User: My target is a bacterial PqqD family protein: MTDRREFIKTGLILGAGLMLLRGTPVWGVGRKEKTDGRKLLGSFPKRSPYFDSRPDGDGLVLVPLGGGEPVYRLNRVAGAIWEACDGRHNPKQIAEMLTRRFEVSEDVCLRDTLELLSVLYQEGLISL

The starting antibody Fv is: VH: EVQLVQSGAEVKKPGESLKISCKGSGYTSANDFIGWVRQMPGKGLEWMGMIFMKTLKPYYSEKFKVQVTISADKSISTAYLQWSSLKASDTAMYYCARFDDNGRLFLAYWGQGTLVTVSS VL: DIVMTQTPLSLSVTPGQPASISCRSSQSLLYKEGKNLLHWYLQKPGQSPQLLIYEASNRASGVPDRFSGSGSGTDFTLKISRVEAEDVGVYYCMQVMVSRQTFGQGTKVEIK

Where do they meet?

Reply: The interfaces here are computer models, and the effects on binding are predicted from them rather than measured. HC and LC mark the antibody's heavy and light chain residues, numbered sequentially along each chain rather than by an antibody scheme.

HC Phe33, Met50, Phe52, Phe99 and Leu105 cover a hydrophobic patch formed by target Tyr50, Phe51 and Leu65. HC Lys54 and Thr55 meet the end of a target helix, from Tyr121 to Gly124, and HC Tyr59 rests on target Pro64 and Val71. The light chain reaches target Asp52 and the loop at Gly66 and Gly67. This design is the first template, and any mutant that improves on the template replaces it.

User: So if I introduce HC p.Leu56Tyr + LC p.Tyr31Pro, does binding go down?

Reply: Yes, predicted binding drops. HC Leu56 has no stable contact, while LC Tyr31 lies against target Asp52 and Gly66. The mutant has no reliable pose, so its contacts are unknown. Proline may distort CDR-L1, but either change could be responsible.

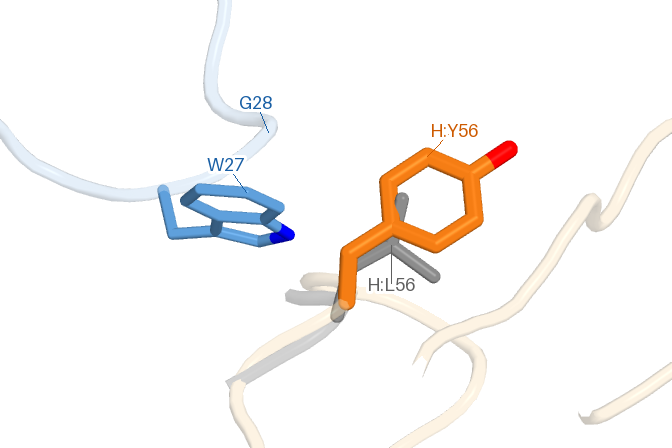
HC p.Leu56Tyr is overlaid on the template's pose near target Trp27 and Gly28, with the old side chain gray, the new one orange and target residues blue. In every panel, a dashed line is a polar contact in that particular model; only those that persist from model to model count as bonds in the text.

User: Does HC p.Phe52Trp + HC p.Asp100Gly compromise recognition of the target?

Reply: Yes, predicted recognition is severely compromised. HC Phe52 sits between target Phe51 and Gly124, and the HC Asp100 backbone hydrogen-bonds to target Tyr50. The mutant cannot be placed with confidence. Tryptophan may be too bulky for that space, and glycine may loosen CDR-H3.

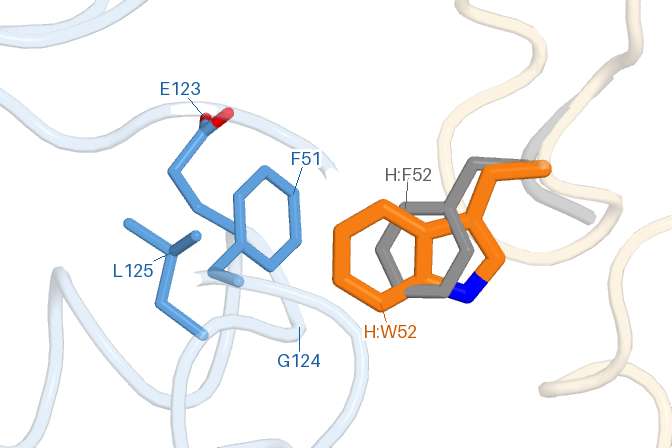
HC p.Phe52Trp is shown with target Phe51, Glu123, Gly124 and Leu125.

User: True or false: HC p.Gly103Glu + LC p.Ser99Arg costs the antibody some binding.

Reply: True, the predicted loss is large. HC Gly103 grazes target Pro49 and Tyr50, and LC Ser99 shares a backbone hydrogen bond with target Gly67. No convincing pose emerges afterward. Both changes put long, charged side chains where small residues approach target loops, so crowding is plausible.

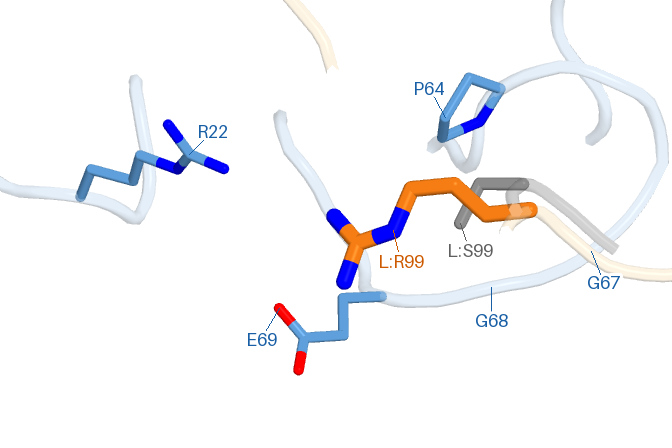
LC p.Ser99Arg is overlaid on the template's pose near target Arg22, Pro64, Gly67, Gly68 and Glu69.

User: If HC p.Asp32Trp + HC p.Leu105Phe goes in, is the complex more or less stable?

Reply: Less stable, by prediction. HC Asp32 only brushes target Tyr50, whereas HC Leu105 presses against it. Two larger aromatic groups may fit poorly around that ring, though without a dependable pose the cause stays open.

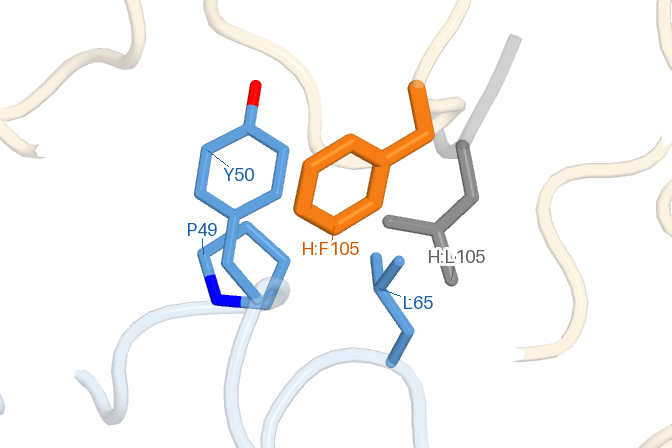
HC p.Leu105Phe is shown with target Pro49, Tyr50 and Leu65.

User: Does the HC p.Phe52Lys mutant hold on to the target more tightly?

Reply: Seemingly not; its predicted grip loosens sharply. The CDR-H2 ring that contacts target Phe51 and Gly124 becomes a flexible, charged chain, and the model settles on no clear pose. This single change suggests that the spot needs a nonpolar surface and tolerates a charge poorly.

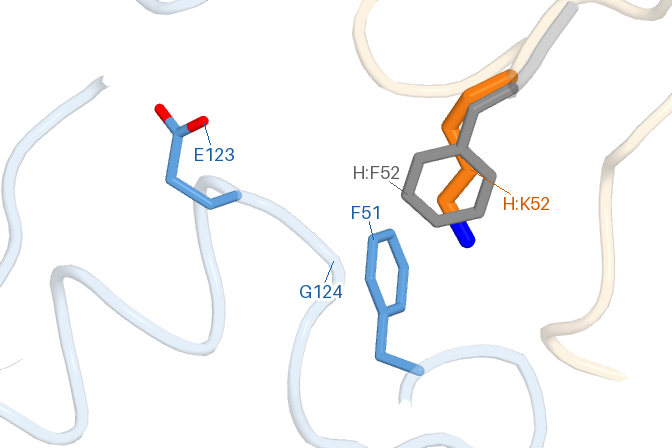
HC p.Phe52Lys is overlaid on the template's pose beside target Phe51, Glu123 and Gly124.

User: If I introduce LC p.Met97Ser + LC p.Gln101Ile, does binding go down?

Reply: No, predicted binding goes up, and this mutant becomes the template. In CDR-L3, LC Met97 skims target Leu65 through Gly67, and serine still skims the first two. LC Gln101 hardly reaches target Leu65, whereas isoleucine settles against target Gly66. Glycine leaves its backbone exposed, which may suit a nonpolar neighbor, and the smaller serine may make room. The gain belongs to the pair.

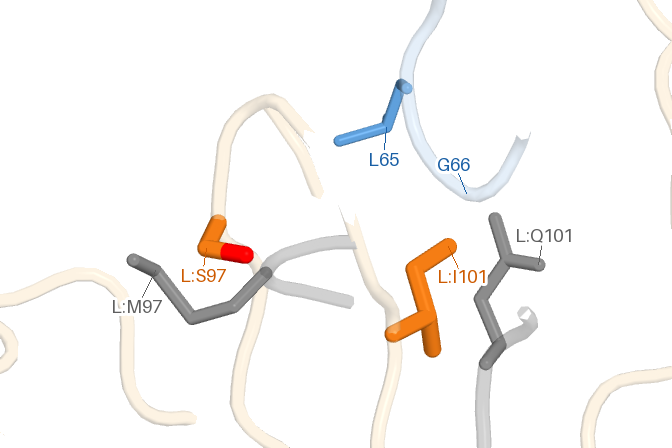
LC p.Met97Ser + LC p.Gln101Ile is shown with target Leu65 and Gly66.

User: Does HC p.Phe33Asp + HC p.Phe99Lys compromise recognition?

Reply: Yes, recognition is predicted to suffer badly. Both phenylalanines lean on target Tyr50, and HC Phe33 also meets target Phe51. The mutant yields no trustworthy pose. The likely problem is two charges having to shed water against an aromatic patch.

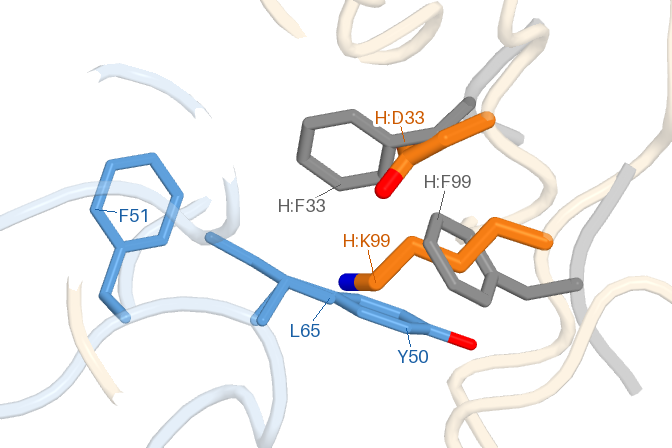
HC p.Phe33Asp + HC p.Phe99Lys is overlaid on the template's pose near target Tyr50, Phe51 and Leu65.

User: True or false: HC p.Phe33Tyr + HC p.Tyr59Arg costs some binding.

Reply: True, some predicted binding is lost. HC Tyr33 keeps target Tyr50 but not Phe51. HC Tyr59 spans target Phe51, Pro64 and Val71, while arginine retains only Pro64. The backbone hydrogen bond of LC Ser99, which in this template goes to target Gly68, also disappears. Arginine may cover the nonpolar surface less well than a ring, but its effect is not isolated.

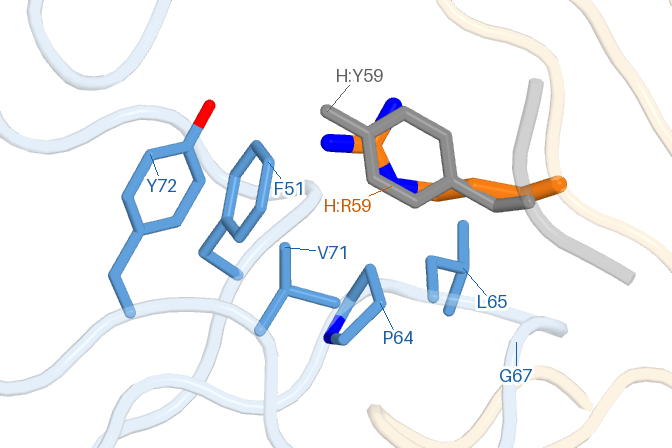
HC p.Tyr59Arg is shown with target residues including Phe51, Pro64 and Val71.

User: With LC p.Tyr31Val + LC p.Arg100Gly, is the complex more or less stable?

Reply: More stable in the prediction, so both changes join the template. LC Tyr31 by now only grazes target Asp52, and valine makes no lasting contact. LC Arg100 brushes target Gly66, and glycine brushes both Gly66 and Gly67. The backbone pairing shifts: LC Val98 gains a hydrogen bond to target Gly67 as LC Ser99 loses its bond to target Gly68. Glycine may let CDR-L3 fit the target loop better, although valine could contribute too.

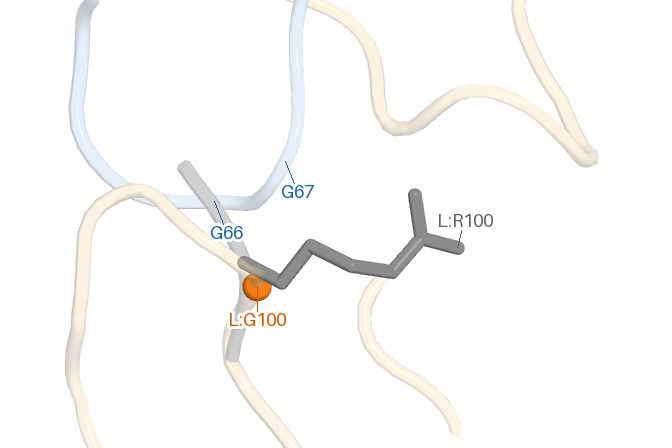
LC p.Arg100Gly is shown with target Gly66 and Gly67.

User: Does the HC p.Tyr59Lys + HC p.Leu105Asp mutant hold on more tightly?

Reply: Seemingly not; its modelled grip is far looser, and the antibody sits differently. HC Tyr59 contacts target Phe51, Pro64 and Val71, but lysine lies against target Gly67 instead. HC Leu105 covers target Pro49, Tyr50 and Leu65, while aspartate finds no steady partner. Charges seem to be poor substitutes at these hydrophobic contacts.

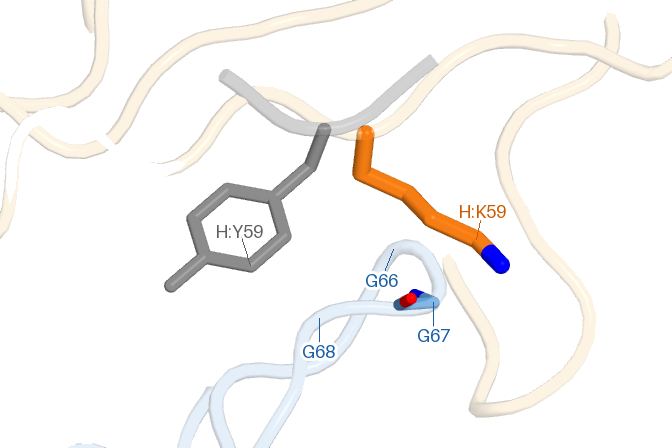
HC p.Tyr59Lys is shown near target Gly66, Gly67 and Gly68, with the template overlaid on the mutant's pose.

User: So if I introduce HC p.Lys54Phe + LC p.Ser97Thr, does binding go down?

Reply: Yes, computed binding falls. HC Lys54 hydrogen-bonds to the backbone of target Tyr121; phenylalanine cannot, and rests on target Gly124. LC Thr97 keeps the backbone bond that serine makes with target Gly66 in this template. That points tentatively to the lysine, whose positive charge may suit the exposed carbonyls at a helix end.

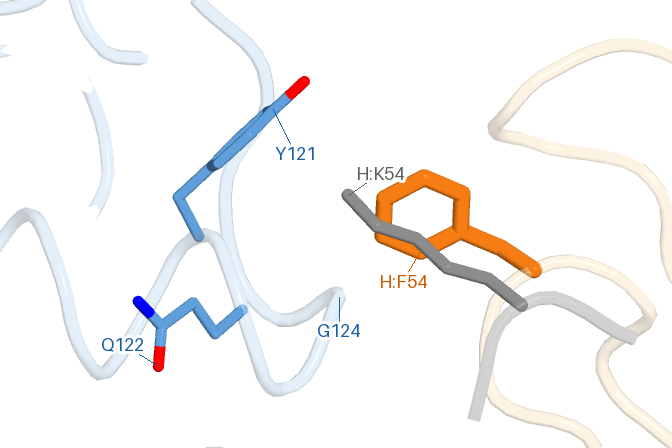
HC p.Lys54Phe is shown with target Tyr121, Gln122 and Gly124.

User: Does HC p.Lys57His compromise recognition?

Reply: No, predicted recognition is about the same, and the template keeps lysine. HC Lys57 forms a hydrogen bond with target Tyr72 and a salt bridge with target Glu123. Histidine preserves the hydrogen bond and trades the bridge for contact with target Leu20, apparently an even exchange.

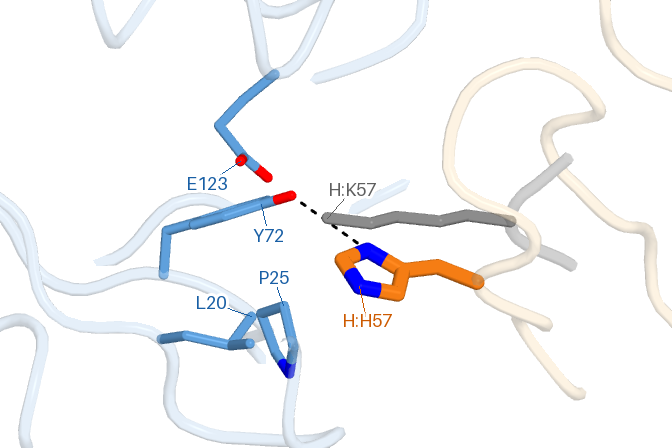
HC p.Lys57His is shown with target Leu20, Pro25, Tyr72 and Glu123.

User: True or false: HC p.Phe33Val costs some binding.

Reply: False; it gains predicted binding and becomes the template. In CDR-H1, HC Phe33 touches target Tyr50 and Phe51, and valine keeps only Tyr50. Meanwhile HC Phe52 leaves target Gly124 and picks up both of those target rings. A compact nonpolar side chain probably gives its neighbor room to pack, which would explain why giving up a direct contact can pay.

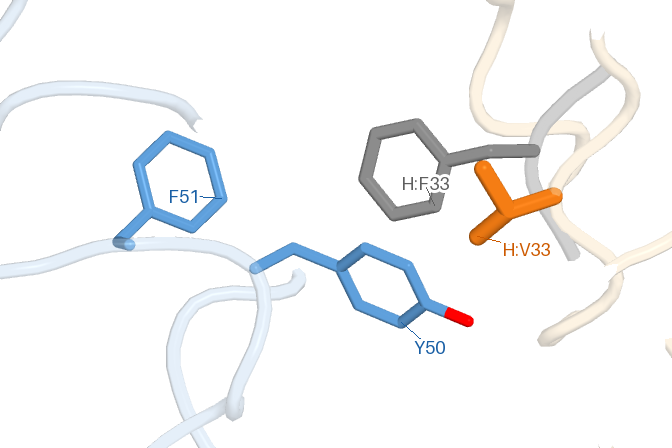
HC p.Phe33Val is shown with target Tyr50 and Phe51.

User: If HC p.Lys54Tyr + LC p.Ile101Ser goes in, is the complex more or less stable?

Reply: Much less stable, as modelled. HC Lys54 now lies along target Tyr121, Gln122 and Gly124, and tyrosine misses Gly124. LC Ile101 sits against target Gly66, which serine scarcely reaches. LC Val98 gains contact with target Asp52 but loses its backbone bond to target Gly67, and HC Met50 parts from target Leu65. The hold on that loop appears to unravel, though the two changes cannot be separated.

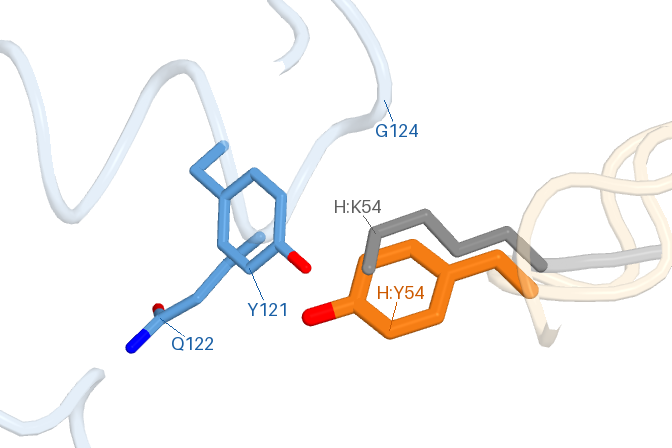
HC p.Lys54Tyr is shown with target Tyr121, Gln122 and Gly124.

User: Does the HC p.Leu105Phe + LC p.Ser99Leu mutant hold on more tightly?

Reply: Seemingly not; its predicted grip weakens greatly. HC Phe105 meets target Pro49, Tyr50 and Leu65, just as leucine does. LC Ser99 grazes target Gly67, its replacement grazes target Arg54 instead, and HC Lys54 loses target Gln122. These modest shifts do not explain so large a drop.

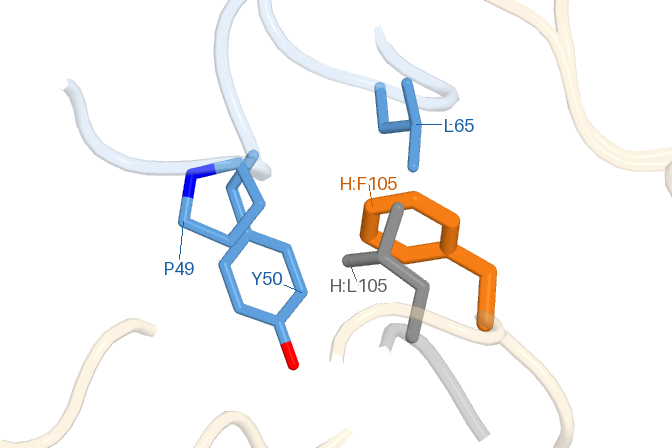
HC p.Leu105Phe is shown beside target Pro49, Tyr50 and Leu65.

User: Which design comes out best?

Reply: The one carrying HC p.Phe33Val + LC p.Tyr31Val + LC p.Met97Ser + LC p.Arg100Gly + LC p.Gln101Ile. It is predicted to bind far better than the start, with moderate confidence in its interface.

Its sequence is: VH: EVQLVQSGAEVKKPGESLKISCKGSGYTSANDVIGWVRQMPGKGLEWMGMIFMKTLKPYYSEKFKVQVTISADKSISTAYLQWSSLKASDTAMYYCARFDDNGRLFLAYWGQGTLVTVSS VL: DIVMTQTPLSLSVTPGQPASISCRSSQSLLVKEGKNLLHWYLQKPGQSPQLLIYEASNRASGVPDRFSGSGSGTDFTLKISRVEAEDVGVYYCMQVSVSGITFGQGTKVEIK

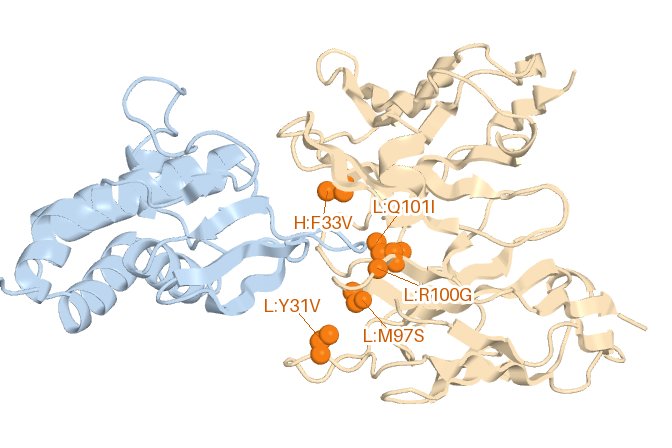
The final complex shows the target in pale blue and the antibody in pale orange, with side chains that differ from the start as orange spheres.

User: What does this target want from a binder?

Reply: The predictions favor closely fitted nonpolar cover over target Tyr50, Phe51 and Leu65, supplied by compact HC Val33, aromatic HC Phe52 and Phe99, and HC Met50 and Leu105. The ring of HC Tyr59 extends that cover to target Pro64 and Val71. Near the helix end they favor HC Lys54, and at HC 57 either lysine or histidine, each able to hydrogen-bond to target Tyr72.

At target Gly66 and Gly67 they favor backbone pairing through LC Ser97 and Val98, alongside flexible LC Gly100 and nonpolar LC Ile101.

They disfavor charge on the hydrophobic patch, most clearly at HC 52. Mutants with charges at HC 33, 59, 99 or 105, bulkier rings at HC 52 or 105, aromatics at HC 54, or larger side chains at LC 99 also fare worse, though those warnings rest on paired changes.